Q: The target is 8-oxo-dGTP diphosphatase from Gammaproteobacteria.

Target sequence: MSVSIAKTKRIHVAVGVIMNSDNQILLAKRLNHLHQGGKWEFPGGKVEQGESVTQALTRELKEEVDLTITDTSSLMTISHDYPDKQVLLDIHWVTGFTGEAHGIEGQLVKWVSKLDLQDYDFPDANKPIIDKILELES

Starting minibinder: MSQAEIDAMPMTPAEKRRVIAILREIIAVYRRIVRETGSEDARMVLRLLENNLRRAENGELTRLEGRRAYHFALRFKLKLEGII

Co-folded model of the target and the binder:
């Protein structure tokens, strides 16, 4: 039996690992009703058509945590393939910014030292990011 | 014209339709979540979505505010779907 399948969606997601001058990373707590609710995550969102990753990060970080970013660099990418979609997580350091972080969407945000990241609960899909950060720390 | 002046303009009709469409889609989902679970944080998100829809329908959003409303709705759609 042959089933006609719709065109696979490609979703490009920019993720910001924001680090302050005290070497702390900004985490946001997922709202409890969401998938993986109550776990911690990094801010980010979809890269729109015609946007660079840096442009998407600039927009998303202002909208989510009220930061104006000035310096980013690539950290890693993670690909997830699903039957009906492909997701690319494009993870960048954010080391230059101004403003005071707070959760514009009502989420709790927290600055956490890199070595303390191990004490926070993250979705399994995001654990490679923590592993990479800790690898570079050493 | 500066980007700040462009951002302060009213949405075009096409932009307005796009923003209203995603807001209505996600509001319907959130109304179900709130009804079924009573979740206070879902109710908070629903109130923000509904305020944005009201403002979009009443022509109260600038182009910048419309893009922000769109991205807010899209972000929660993707989080509900487990994509981000």
């Amino acid at each position: 039996m042959s089933v006609s399948i719709a065109k696979t969606k490609r979703i490009h997601v920019a993720v910001g690992v924001i680090m302050n001058s005290d070497n702390q990373i900004l985490l946001a707590k997922r709202l409890n009703h969401l998938h993986q609710g109550g776990k911690w995550e990094f801010p980010g969102g979809k890269v729109e058509q015609g946007e660079s990753v840096t442009q998407a990060l600039t927009r998303e970080l202002k909208e989510e945590v009220d930061l104006t970013i000035t310096d980013t660099s690539s950290l890693m990418t993670i690909s997830h393939d699903y039957p009906d979609k492909q997701v690319l997580l494009d993870i960048h350091w954010v080391t230059g910014f101004t403003g005071e972080a707070h959760g514009i969407e009502g989420q709790l945000v927290k600055w956490v030292s890199k070595l303390d990241l191990q004490d926070y609960d993250f979705p399994d899909a995001n654990k490679p990011i923590i592993d990479k950060i800790l690898e570079l720390e050493s | 014209m500066s980007q700040a002046e462009i951002d302060a303009m009213p949405m075009t009709p096409a932009e307005k339709r796009r923003v209203i469409a995603i807001l209505r889609e996600i509001i319907a989902v959130y109304r179900r979540i709130v009804r079924e679970t009573g979740s206070e944080d879902a109710r908070m998100v629903l109130r923000l979505l509904e305020n944005n829809l009201r403002r979009a329908e009443n022509g109260e959003l600038t182009r910048l505010e419309g893009r922000r409303a769109y991205h807010f709705a899209l972000r929660f759609k993707l989080k509900l779907e487990g994509i981000i």

A: The structures and binding effects are all computed rather than measured, so they may be mistaken.

Q: Tell me whether the binder's A42Q variant gains or loses affinity for the target.

A: It is predicted to lose a great deal. Either side chain, in the binder's third helix, rests against target H33, but neighbouring binder D41 now loses contacts with target L31, N32 and H33. Glutamine probably crowds this target loop.

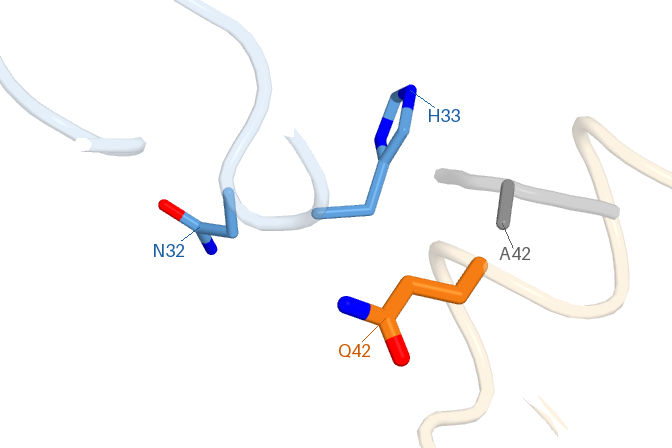
A42Q is shown with the old side chain gray, the new one orange, and target N32 and H33 blue. Here and below, any dashes link polar atoms that lie close in one sampled model; the description keeps to bonds found in a majority of the models.

Q: Which better describes L48M+F72M: a stronger binder than the running best, or a weaker one?

A: A stronger binder in the predictions, so it becomes the running best. Binder M72, in the fourth helix, keeps phenylalanine's contact with target E105, while M48 reaches E105 from the third helix, where leucine had no steady partner. Flexible methionines may fit better here, though neither can be credited alone.

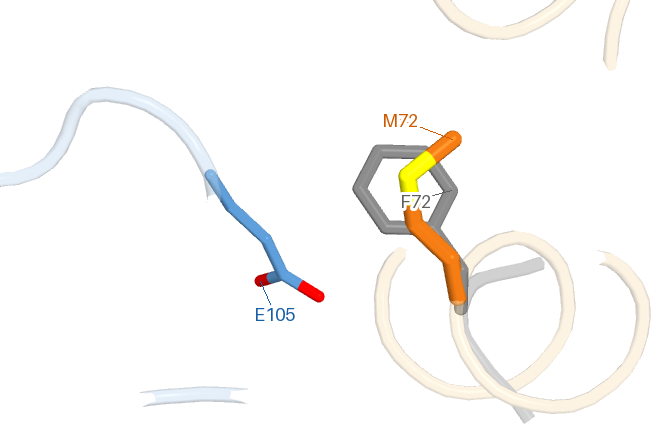
F72M is shown beside target E105.

Q: Say what F76A does to the interaction with the target.

A: It loosens the modelled interaction. Binder F76, in the fourth helix, lies against target L31, L34 and E105, and alanine holds none of them. The ring likely supplies useful hydrophobic cover for the two leucines.

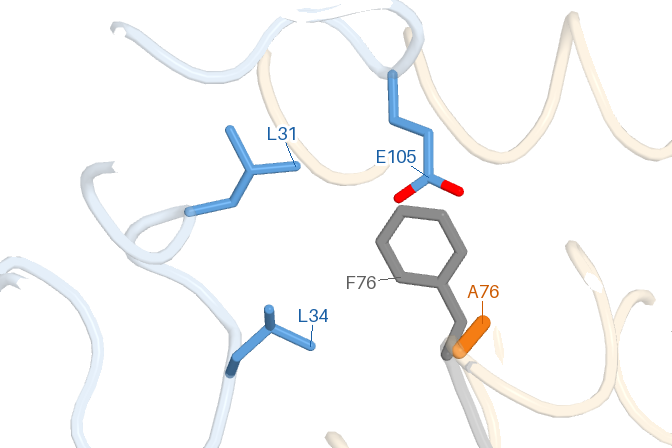
F76A is shown with target L31, L34 and E105.

Q: Is M44S likely to make the binder stickier toward the target?

A: No, predicted binding is about unchanged, and M44 stays. This third-helix methionine touches target L31 and G106, whereas serine has no steady contact, so that packing seems dispensable.

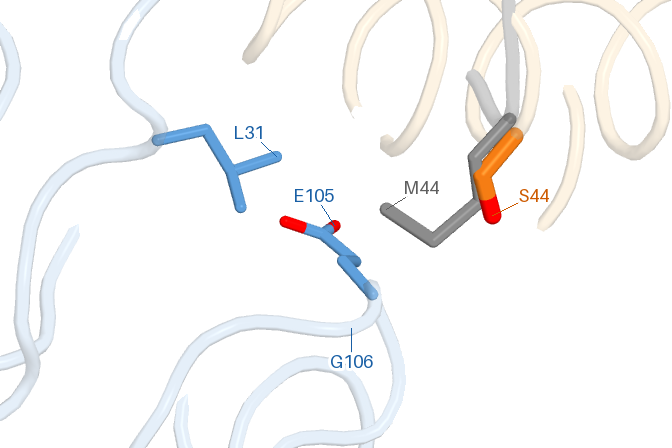
M44S is shown with target L31, E105 and G106.

Q: Explain how R75Y+L78E changes binding.

A: It severely erodes predicted binding. In the binder's fourth helix, R75 forms salt bridges with target E60, E63 and E105, and L78 touches target K46. The variant cannot be placed reliably, so its contacts are unknown. Removing a positive charge and adding a negative one plausibly suits this acidic patch poorly.

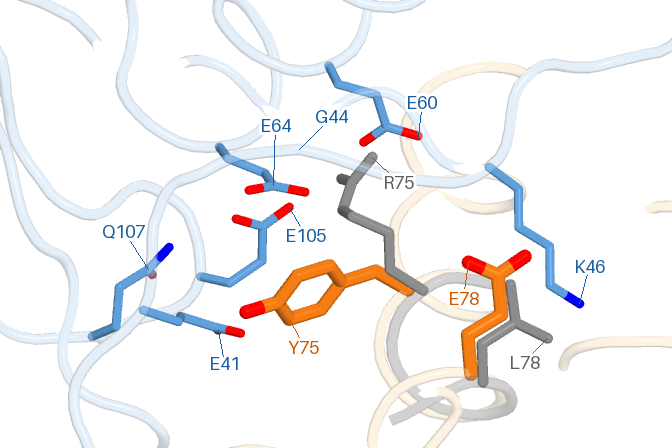
R75Y+L78E is shown with target residues including K46, E60, E64 and E105.

Q: Does Y30Q+I84Y gain or lose affinity?

A: Neither; computed affinity is about the same, and neither substitution is kept. Binder Q30, in the second helix, retains the hydrogen bond to target H33 without tyrosine's packing. At the binder's tail, Y84 keeps contacts with target V13 and R30 and adds a hydrogen bond to the backbone of target G44. Gains and losses may cancel.

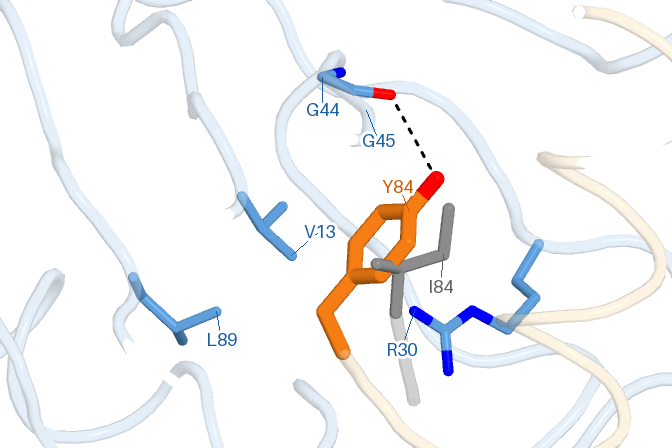
I84Y is shown with target residues including V13, R30 and G44.

Q: Is I84V a stronger binder than the running best, or a weaker one?

A: A weaker one, as modelled. Like isoleucine, valine touches target V13 and hydrogen-bonds through its backbone to target R30, so the contacts do not explain the loss.

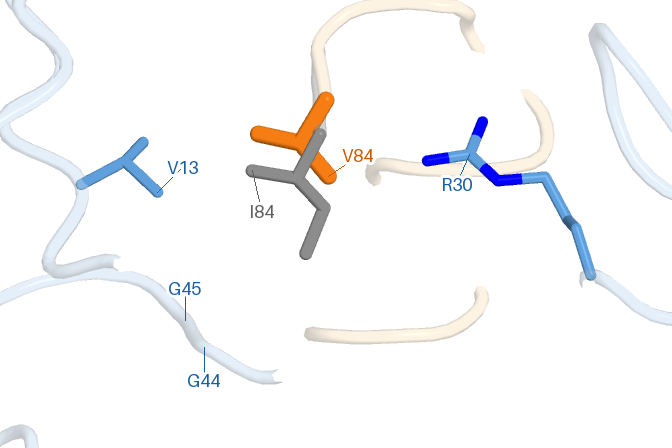
I84V is shown with target V13, R30, G44 and G45.

Q: Say what L78Q does to the interaction.

A: It tightens the predicted interaction and joins the running best. Leucine lay against target K46, which glutamine only grazes. Elsewhere, binder R75 gains a salt bridge to target E64, and the backbones of binder K79 and G82 gain hydrogen bonds to target H35 and K85. A neutral polar residue may let this end of the helix settle better.

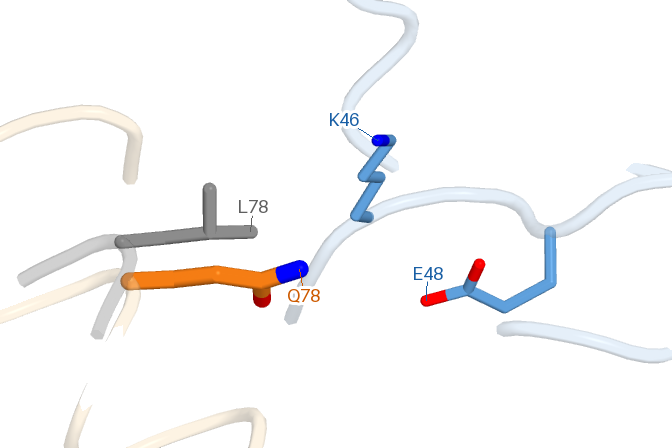
L78Q is shown with target K46 and E48.

Q: Is Y30H likely to make the binder stickier?

A: Yes, it is expected to be stickier, and it is carried forward. Like tyrosine, histidine both touches and hydrogen-bonds to target H33. Binder I33 and V45 now also meet that residue, and binder D41 adds a hydrogen bond to target N32. The smaller ring may let the target loop nestle closer.

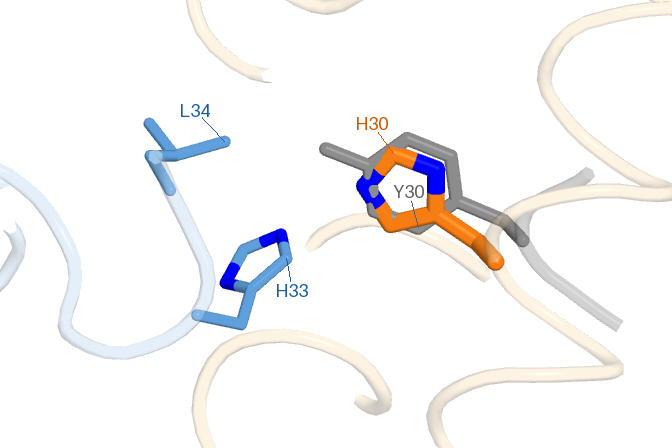
Y30H is shown with target H33 and L34.

Q: Explain briefly how R75L+I83V changes binding.

A: It erodes computed binding. Binder L75 still touches target E64 but cannot make arginine's salt bridges, while V83, in the tail, keeps isoleucine's contact with target I11. The lost charge is the likelier cause, though the pair does not isolate it.

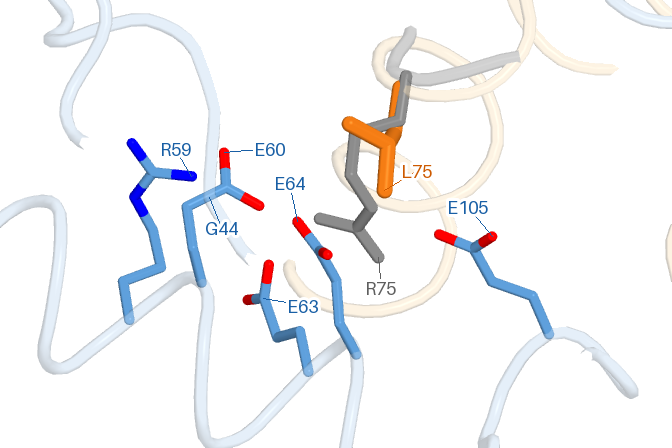
R75L is shown with target residues including E60, E63, E64 and E105.

Q: Tell me whether H71E+M72V gains or loses affinity.

A: It is predicted to lose affinity. Binder H71, in the fourth helix, hydrogen-bonds to target E63. Glutamate trades that for a salt bridge with target R59, but sits near the negative charges of target E48 and E63. Binder V72 hardly reaches target E105, which methionine lay against. Repulsion, lost packing or both could be responsible.

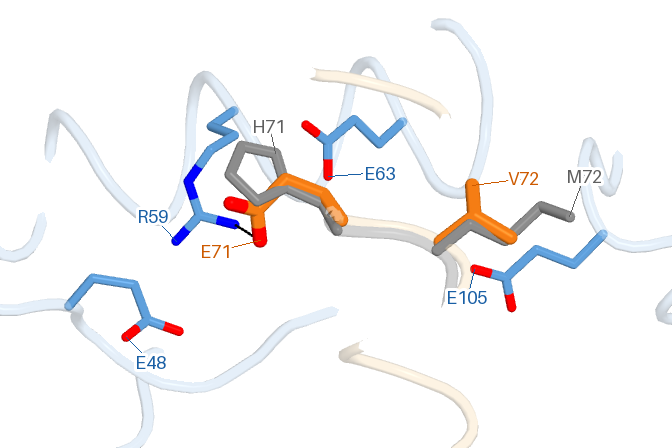
H71E+M72V is shown with target E48, R59, E63 and E105.

Q: Which describes L61M: stronger than the running best, or weaker?

A: Neither; it is modelled to bind about equally and is not kept. Neither side chain makes steady contact with the target from this binder loop.

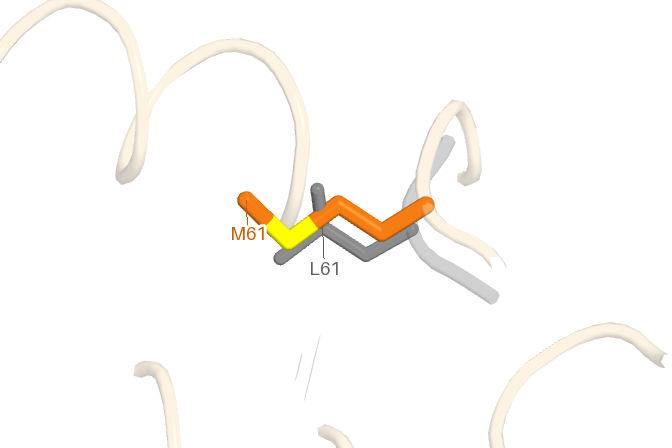
L61M is shown with no target residue near enough to draw.

Q: What does D41S+R68K do to the interaction?

A: Nothing notable; the predicted interaction holds, and the running best stays. Binder S41 still touches target L31, and replaces aspartate's hydrogen bonds to target N32 with bonds to target H33, which may compensate. In the fourth helix, binder K68 rests against target E63 as arginine did.

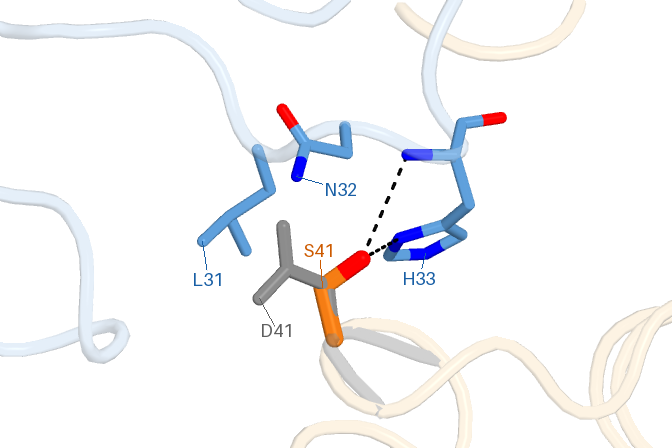
D41S is shown with target L31, N32 and H33.

Q: Is A42I+V45L likely to make the binder stickier?

A: No, it is expected to be far less sticky. Binder I42 still touches target H33, but L45 only brushes it where valine packed, and binder D41 loses its hold on target L31 and N32. The resemblance to A42Q suggests crowding, though either substitution could contribute.

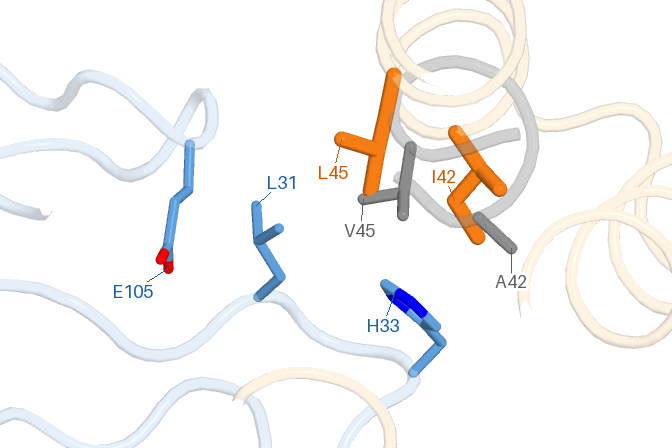
A42I+V45L is shown with target L31, H33 and E105.

Q: Explain how A42S changes binding.

A: It leaves predicted binding about as is, so alanine stays. Serine meets target H33 just as alanine does, without disturbing binder D41. Small size seems to matter more here than polarity.

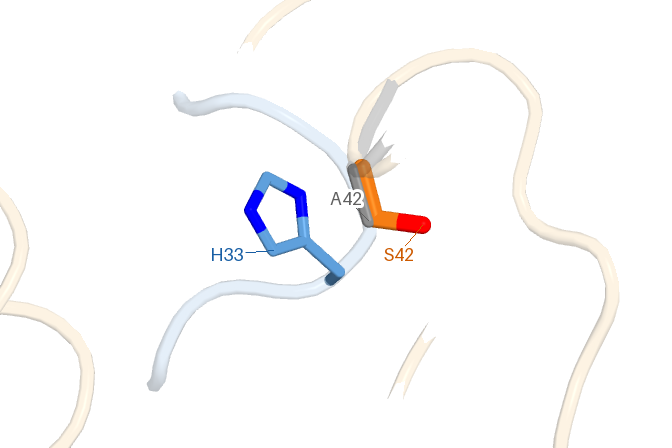
A42S is shown beside target H33.

Q: Does R75Y alone gain or lose affinity?

A: It loses heavily in the predictions. Tyrosine lies against target E64 and E105, but the salt bridges to target E60, E63 and E105 are gone. Packing apparently cannot replace charge here, and this substitution could by itself account for the R75Y+L78E result.

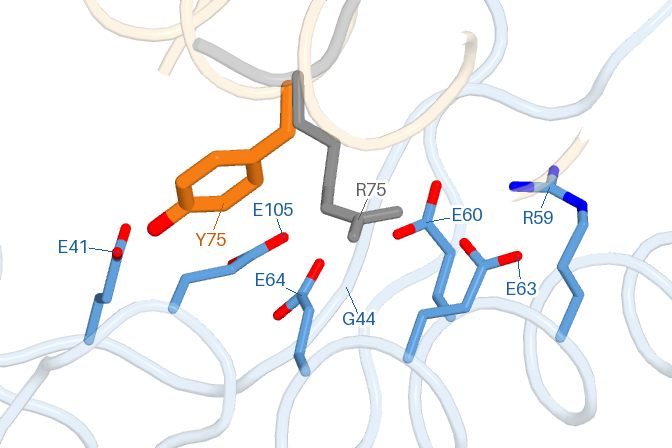
R75Y is shown with target residues including E60, E63, E64 and E105.

Q: Is R68K alone stronger than the running best, or weaker?

A: Neither; computed binding is about equivalent, and arginine stays. Both long, positive side chains rest against target E63, so they appear interchangeable.

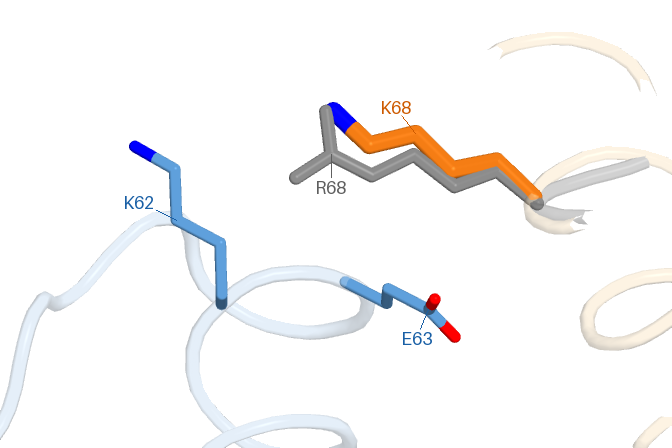
R68K is shown with target K62 and E63.

Q: Say what S39D does to the interaction.

A: Nothing notable; the modelled interaction holds, and serine stays. In this binder loop, serine skims target H33 and aspartate makes fuller contact, without evident benefit.

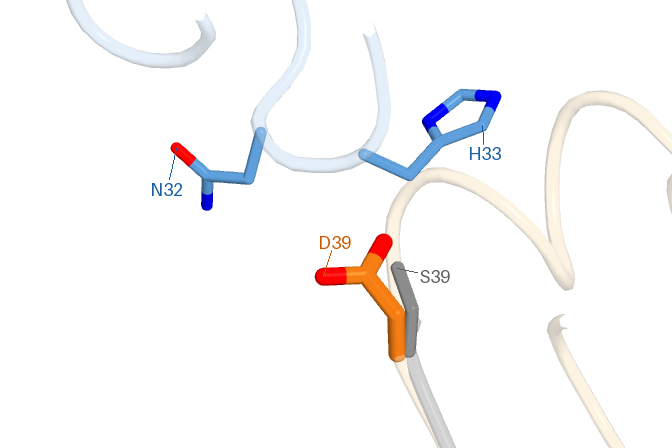
S39D is shown with target N32 and H33.

Q: Which design is best overall?

A: The one carrying L48M+F72M, L78Q and Y30H. It is predicted to bind far better than the start, with a confidently modelled interface.

Final sequence: MSQAEIDAMPMTPAEKRRVIAILREIIAVHRRIVRETGSEDARMVLRMLENNLRRAENGELTRLEGRRAYHMALRFKQKLEGII

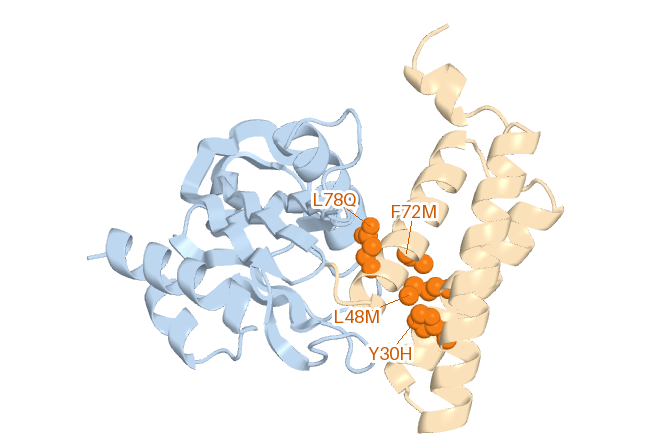
The final complex is shown with the target pale blue, the binder pale orange, and side chains that differ from the start as orange spheres.

Q: What does this target want from a binder?

A: The predictions favor arginine at binder position 75, facing the acidic cluster of target E60, E63 and E105, and a large hydrophobic side chain like F76 over target L31 and L34. Around target H33, they favor histidine at binder position 30 and a small residue, alanine or serine, at 42. They also favor the binder's methionine pair at 48 and 72, glutamine over leucine at 78, and isoleucine over valine at 84. Binder positions 39, 44, 61 and 68 tolerate the substitutions tried.

The main things to avoid are losing the charge at binder position 75, adding bulk around 42 and stripping the ring from 76. Glutamate at 71 together with valine at 72 is also disfavored.